# Nanobody mutations at the mL53 interface

A tryptophan on a loop is the most distinctive residue of this site on the large ribosomal subunit protein mL53 from Aspidochirotida. Nearby, strands offer mostly hydrophobic side chains and a helix carries a lysine and an arginine. The binder is a 113-residue nanobody. All structures and outcomes here are computed rather than measured, with each mutation's effect inferred from how a model rates the predicted interface.

Target sequence: MAKRAFEQVSLQFVKQIRLQFCPWEKSAKETRSFFSIIATNKVRETNPNCKFKTEVKHDGSTPQVLIEFDDGKKLLFKSEHLMCKEMVQKFTAIQQQKVAGAVNGGP

Starting nanobody: EVQLVESGGGVVQPGGSLRLSCVASRITLSGRWMAWYRQTPGNQRDWLATIVVNDITSYADSVKGRFTVSRDNAKNTVYLQMNSLRPEDTALYYCRDLDDGYWGQGTLVTVSS

Backbone model:
Amino acid sequence: MAKRAFEQVSLQFVKQIRLQFCPWEKSAKETRSFFSIIATNKVRETNPNCKFKTEVKHDGSTPQVLIEFDDGKKLLFKSEHLMCKEMVQKFTAIQQQKVAGAVNGGP
Amino acid sequence: EVQLVESGGGVVQPGGSLRLSCVASRITLSGRWMAWYRQTPGNQRDWLATIVVNDITSYADSVKGRFTVSRDNAKNTVYLQMNSLRPEDTALYYCRDLDDGYWGQGTLVTVSS
Repeated sequence: MAKRAFEQVSLQFVKQIRLQFCPWEKSAKETRSFFSIIATNKVRETNPNCKFKTEVKHDGSTPQVLIEFDDGKKLLFKSEHLMCKEMVQKFTAIQQQKVAGAVNGGP
Repeated sequence: EVQLVESGGGVVQPGGSLRLSCVASRITLSGRWMAWYRQTPGNQRDWLATIVVNDITSYADSVKGRFTVSRDNAKNTVYLQMNSLRPEDTALYYCRDLDDGYWGQGTLVTVSS
């Protein structure tokens, strides 16, 4: 399960990913690492239409990642307490559910 | 020890251009979040730009459209291309590694007639 998640990071069915973070907050480091993994050329080639947005704050805000899927549903990581690996695993599980729904003809 | 070394600062006329470089040693910049800041005497360091990959960047409103941050991972270097320079861009410019909080020593840019 976890091994498959790291092998197949894909942005299929992902419309947009928005990262908000404050550089002074140490808790943002794992969130930036997650974003770096999904922003690699290899991962972005799985969906060239996926938009990446960043918002840099200097007010001490805790980090957030908002992921919008093509079906309009959203995944919000309030990622202050999440490790990069946990975010990759959770994102991949949800993304794979969308792939499975599309292949089987489900809405 | 990790070092970030900025270079490329100097004196330039208003409307001119300058390219700053930040070379890292003892860390690999690939995959790291890097940023540029600047500081005038008596003030806090102001954020200018952030980069993780060359087409995922963000900019402060004061420099958007005039400055471009980029990176060359093979050279372990981050750049700041500064165009349409104005006297208010005069400052000490710093490169920063956001992931571990390292700062460079700064390179001075003076925009003056």

Numbering runs sequentially along each chain, not by an antibody scheme. At the start, the nanobody's CDR1 residue Trp33 lies between the target's strands and helix, CDR2 runs along the strands, and CDR3 meets the basic residues. Framework Tyr37 and Trp103 join CDR3 against the target's Trp24. Each design carries one nanobody mutation and is compared with the template, the best design up to that point.

## 1. Asp100 to Glu

Changing Asp100 to Glu in CDR3 leaves predicted binding essentially unchanged. The longer acid keeps the salt bridge to target Lys29, although the nanobody's Thr50 slips off target Val56. Either acid seems able to reach the flexible lysine. The template keeps Asp100.

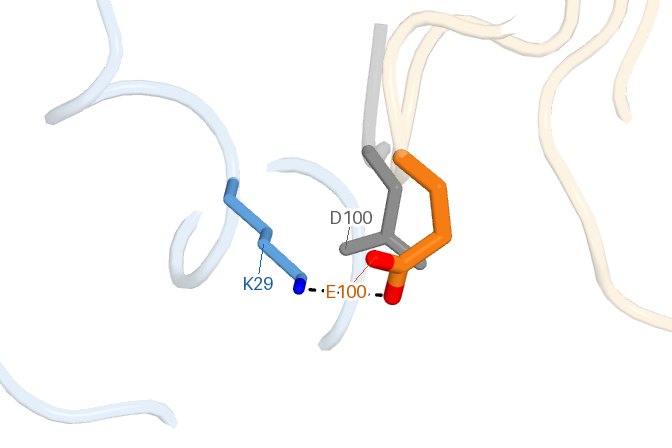
Asp100 to Glu beside target Lys29, with the old side chain gray, the new one orange and target residues blue. Dashes in these pictures mark polar contacts in a single prediction; the text counts only contacts that most of the models share.

## 2. Thr50 to Ser

With Thr50 changed to Ser in CDR2, the design underperforms badly in silico. Threonine rests against target Val56, whereas serine, a methyl group smaller, finds no lasting partner. The nanobody shifts, and its Gly31 and Val52 lose hold of target Ser36. That methyl may help seat CDR2 on the strand, and Thr50 stays.

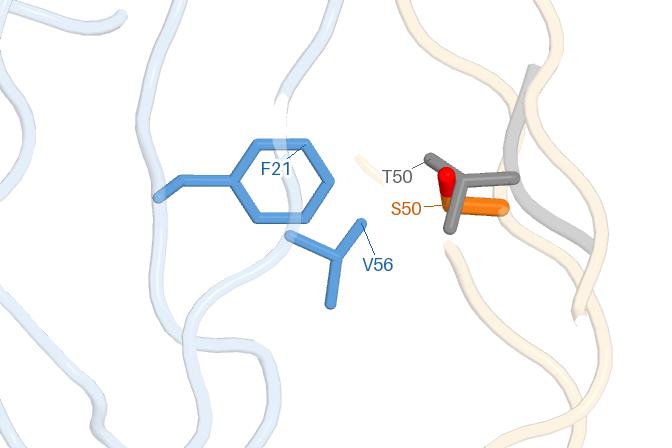
Thr50 to Ser, with target Phe21 and Val56.

## 3. Ser58 to Phe

Mutating Ser58 to Phe, also in CDR2, is predicted to impair binding severely. Serine hydrogen-bonds to target Thr54, but with phenylalanine no reliable complex emerges. The ring has no hydroxyl and is probably too bulky here. The mutation is dropped.

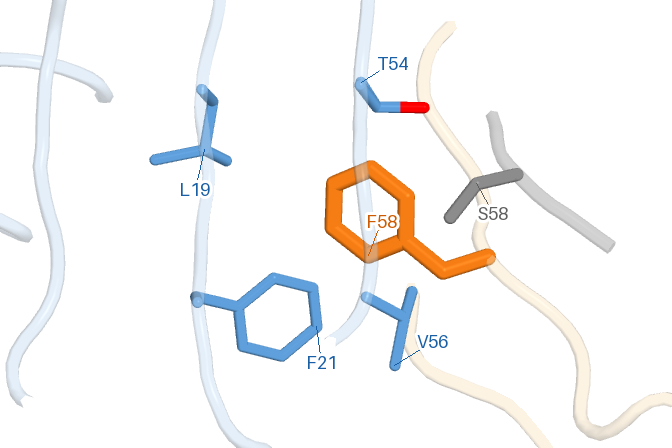
Ser58 to Phe, with target Leu19, Phe21, Thr54 and Val56.

## 4. Ser58 to Asp

The Ser58 to Asp design underperforms the template in silico. Aspartate touches target Thr54 without serine's hydrogen bond. The nanobody's Tyr37 gains contact with target His58, while its Gly31 and Val52 leave target Ser36. A carboxylate seems a poor substitute for a small neutral hydroxyl, so serine remains.

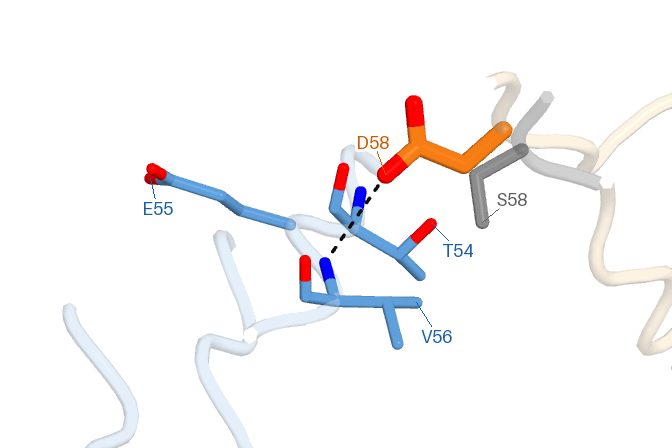
Ser58 to Asp, with target Thr54, Glu55 and Val56.

## 5. Leu98 to Asp

Leu98 to Asp in CDR3 performs on a par with the template in silico. Leucine lies against target Phe21 and Pro23, and its backbone hydrogen-bonds to target Arg32. Aspartate keeps all but the Phe21 contact, though the nanobody's Gly31 and Val52 again part from target Ser36. The nearby positive charge may offset the lost hydrophobic surface. Leu98 is retained.

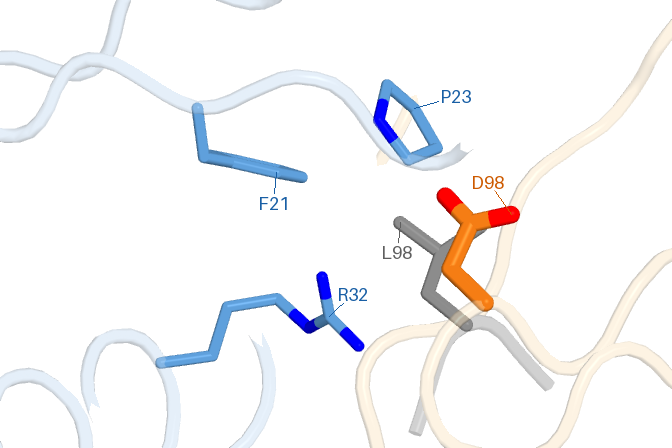
Leu98 to Asp, with target Phe21, Pro23 and Arg32.

## 6. Asp99 to Leu

Replacing CDR3's Asp99 with Leu is predicted to impair binding. The salt bridge to target Arg32 gives way to packing against target Lys29. The nanobody's Arg96 gains a hydrogen bond to the backbone of target Pro23, but Trp33 loses its bonds to target Arg32 and Ser36, and Gly31 its bond to the latter. The charge pair may steady CDR1 as well, and Asp99 stays.

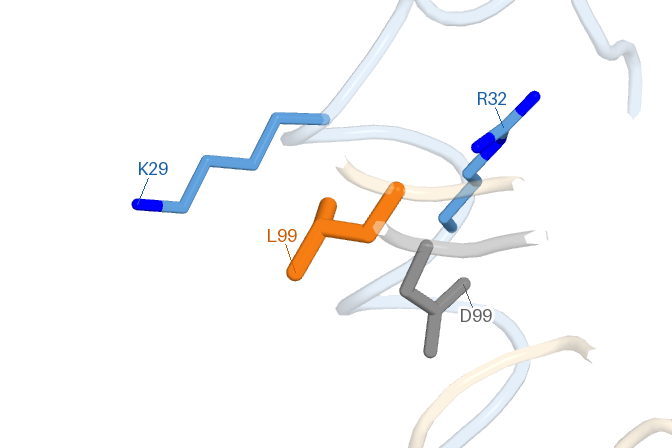
Asp99 to Leu, with target Lys29 and Arg32.

## 7. Arg96 to Tyr

Arg96 to Tyr, at the base of CDR3, outperforms the template in silico. Both side chains lie against target Trp24, and the nanobody's Gly31 and Val52 loosen from target Ser36, so the contacts alone do not explain the gain. An aromatic ring plausibly suits the indole better, and it removes a positive charge facing a basic site. This design becomes the template.

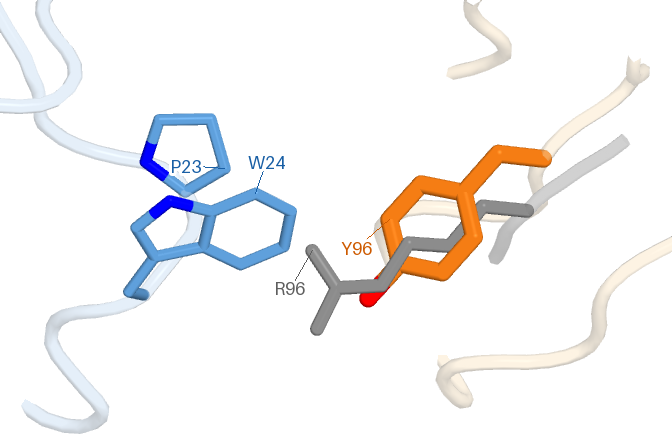
Arg96 to Tyr, with target Pro23 and Trp24.

## 8. Thr50 to Arg

On the Tyr96 template, Thr50 to Arg is predicted to impair binding sharply. Where threonine sat against target Val56, arginine leaves the model unable to place the nanobody with confidence. A long, charged side chain probably fits poorly against this hydrophobic strand surface. Threonine is kept.

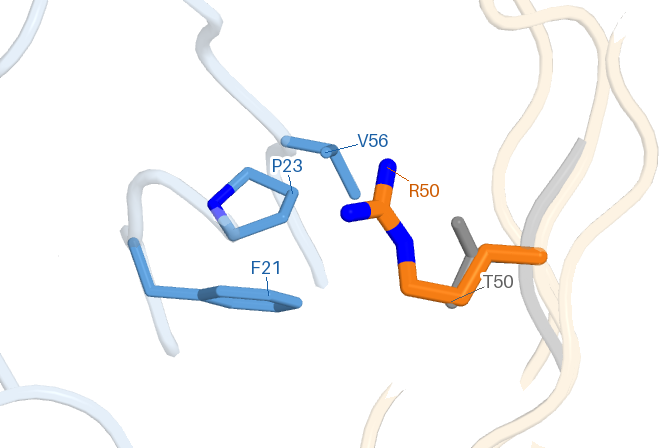
Thr50 to Arg laid onto the template's pose, with target Phe21, Pro23 and Val56.

## 9. Trp33 to Asp

The CDR1 mutation Trp33 to Asp underperforms by a wide margin in silico. Tryptophan covers target Leu19, Phe21, Arg32, Phe35 and Thr54, with hydrogen bonds to Ser36 and the Arg32 backbone. Aspartate reaches only Arg32, forming a salt bridge, while the nanobody's Val53 picks up target Ser36. A charge pair apparently cannot replace so much hydrophobic packing. Trp33 remains.

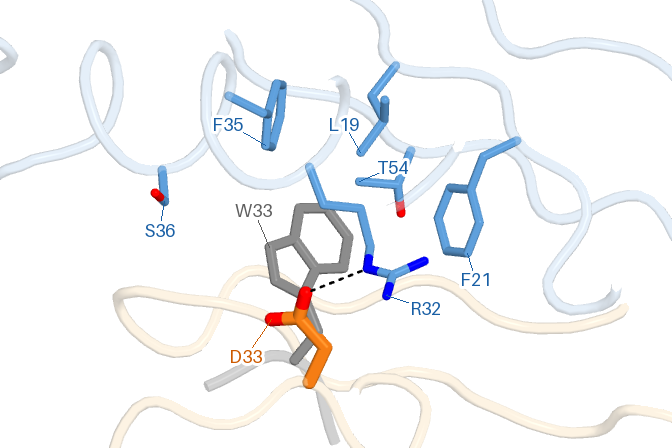
Trp33 to Asp, with target Leu19, Phe21, Arg32, Phe35, Ser36 and Thr54.

## 10. Ser58 to Asn

Predicted binding is impaired when Ser58 becomes Asn. In this template, serine both hydrogen-bonds to target Thr54 and nestles against it. Asparagine bonds to that residue's backbone but loses the packing. Since even a neutral polar replacement falls short, size probably matters, and the template is unchanged.

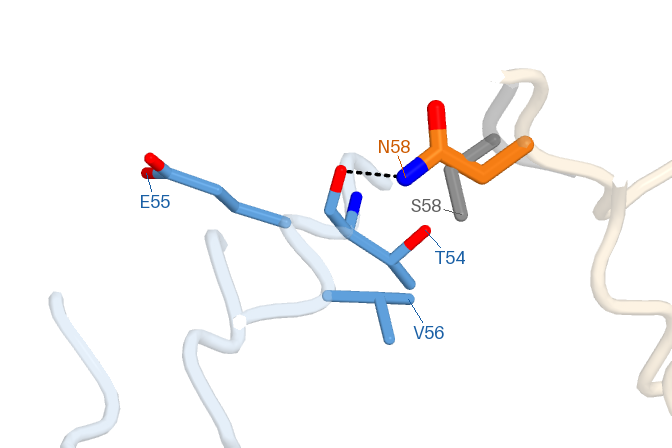
Ser58 to Asn, with target Thr54, Glu55 and Val56.

## 11. Leu98 to Arg

Leu98 to Arg heavily underperforms the template in silico. Leucine's contacts with target Phe21, Pro23 and Arg32 give way to an uncertain docking. Aspartate was tolerated here on the earlier template, so repulsion from target Arg32 or excess length is a likelier cause than lost hydrophobicity. The mutation is discarded.

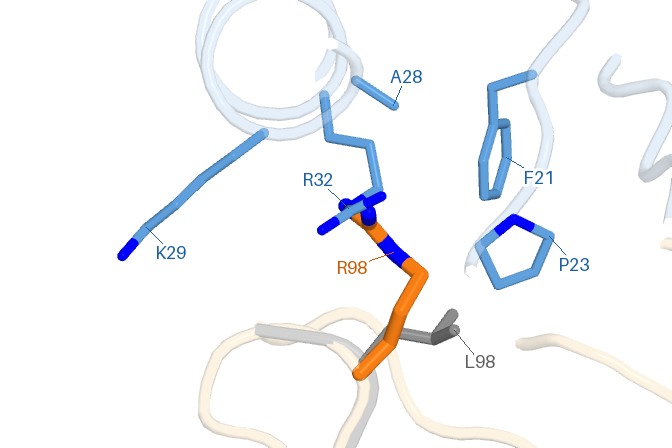
Leu98 to Arg laid onto the template's pose, with target Phe21, Pro23, Ala28, Lys29 and Arg32.

## 12. Thr50 to Trp

Changing Thr50 to Trp is predicted to impair binding greatly. The indole keeps threonine's contact with target Val56, adds target Phe21, and both touches and hydrogen-bonds to target Thr54. However, the nanobody's Trp33 loses Thr54, suggesting that the two rings compete for space. A residue can gain contacts while the design suffers. Thr50 stays.

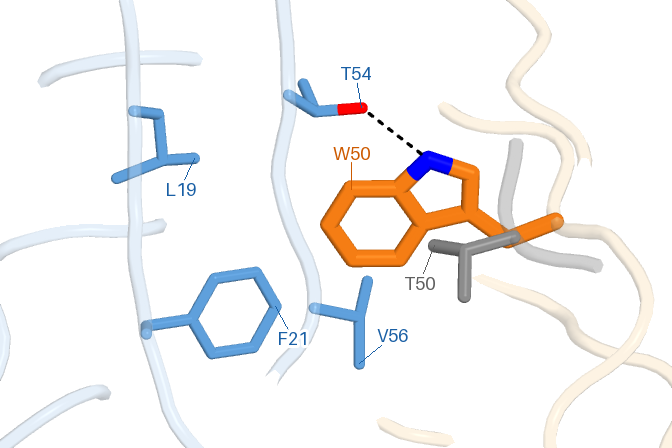
Thr50 to Trp, with target Leu19, Phe21, Thr54 and Val56.

## 13. Asp99 to Gln

In silico, Asp99 to Gln underperforms markedly. Glutamine touches target Arg32 and bonds to it through its own backbone, but the salt bridge is gone. The nanobody's Leu98 loses its bond to that arginine and Trp33 leaves target Thr54, while Val53 gains target Ser36. Both neutral replacements fall short, which points to a need for the negative charge. Asp99 is retained.

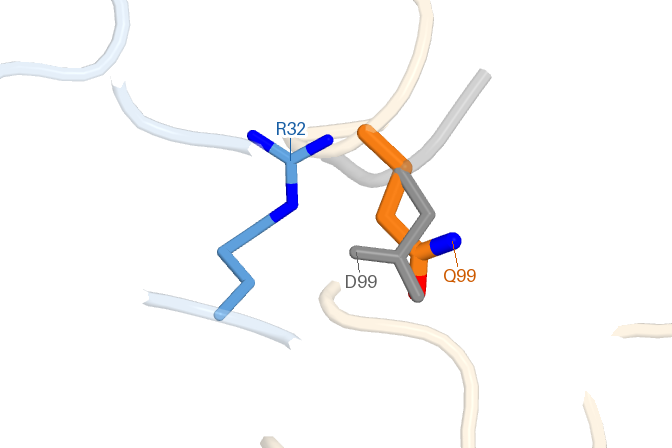
Asp99 to Gln, with target Arg32.

## 14. Leu98 to Lys

A large impairment of binding is predicted for Leu98 to Lys. Leucine's seat on target Phe21 and Pro23 yields to no dependable arrangement of the chains. The echo of arginine strengthens the inference that a long cation is unwelcome beside target Arg32. Leucine remains.

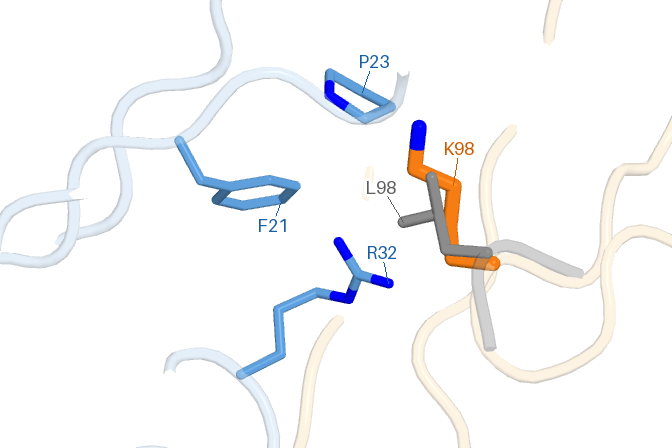
Leu98 to Lys laid onto the template's pose, with target Phe21, Pro23 and Arg32.

## 15. Trp33 to Tyr

With Trp33 mutated to Tyr, the design underperforms in silico. Tyrosine preserves the hydrogen bonds and the packing on target Leu19, Phe21 and Arg32, but misses target Phe35 and Thr54. The nanobody's Val53 and Asn54 newly reach target Ser36 and Asn41, respectively. Tyrosine costs less than aspartate did, yet the larger indole seems to fill the space best and is kept.

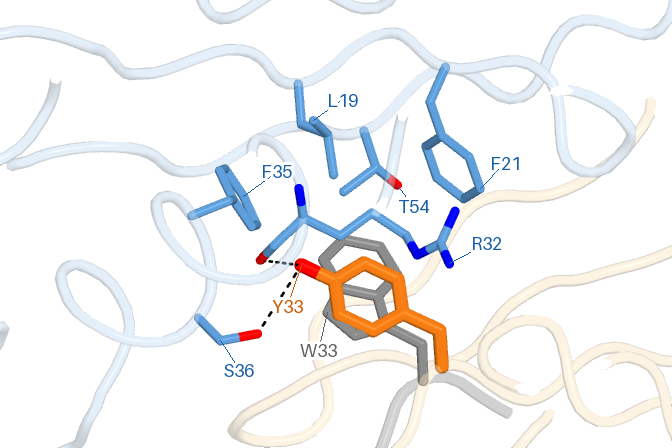
Trp33 to Tyr, with target Leu19, Phe21, Arg32, Phe35, Ser36 and Thr54.

## 16. Val52 to Ser

Val52 to Ser in CDR2 is predicted to improve binding. Valine only grazes target Ser36, and serine has no consistent target partner, but the nanobody's Asn54 now rests on target Ala39. The benefit is probably indirect, with the smaller residue letting the loop settle against the helix. This design becomes the template.

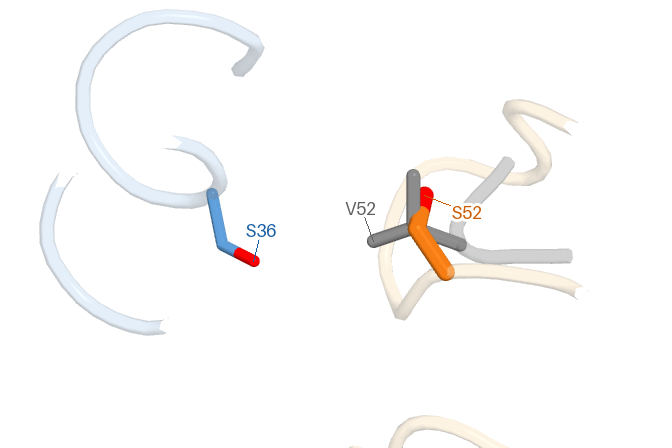
Val52 to Ser, with target Ser36.

## 17. Ser58 to Asp

On the template carrying Tyr96 and Ser52, Ser58 to Asp underperforms in silico. This time aspartate keeps a hydrogen bond to target Thr54 but lacks serine's packing against it. A hydrogen bond alone therefore seems insufficient, and Ser58 stays.

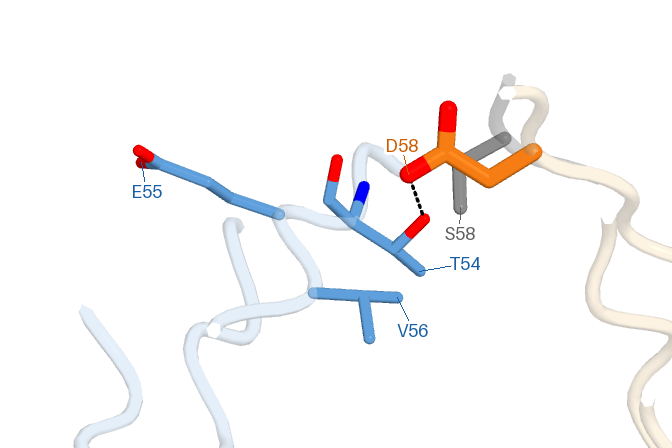
Ser58 to Asp on the Ser52 template, with target Thr54, Glu55 and Val56.

## What the predictions favor at this site

The best design combines Arg96 to Tyr with Val52 to Ser. It far outperforms the starting nanobody in silico, and its interface is modelled with confidence.

Final nanobody: EVQLVESGGGVVQPGGSLRLSCVASRITLSGRWMAWYRQTPGNQRDWLATISVNDITSYADSVKGRFTVSRDNAKNTVYLQMNSLRPEDTALYYCYDLDDGYWGQGTLVTVSS

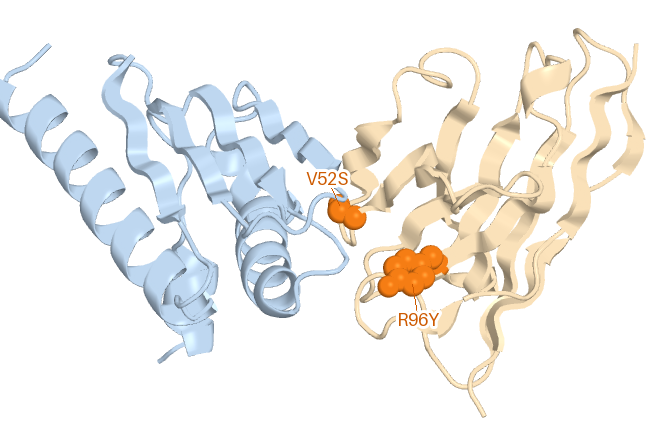
The final complex, with the target pale blue, the nanobody pale orange and the side chains that differ from the start as orange spheres.

The predictions favor a large aromatic core, with the nanobody's Trp33 spanning target Leu19, Phe21, Arg32, Phe35 and Thr54. Around target Trp24 they favor tyrosine over arginine at nanobody position 96, alongside framework Tyr37 and Trp103. The nanobody's Trp47 covers target Val56 and His58, and its Ile56 covers target Phe35 and Phe52, though these were never varied.

In CDR3, the preference is for aspartate at 99 facing target Arg32, either acid at 100 facing target Lys29, and leucine or aspartate at 98. In CDR2, it is for compact residues: threonine at 50, serine at 58 against target Thr54, and serine at 52, with Val53 and Asn54 meeting target Ser36 and Ala39.

On the nanobody, the changes to avoid are a smaller residue at 33, loss of the charge at 99, a long cation at 98, enlarging 58, and either trimming Thr50 or making it bulky.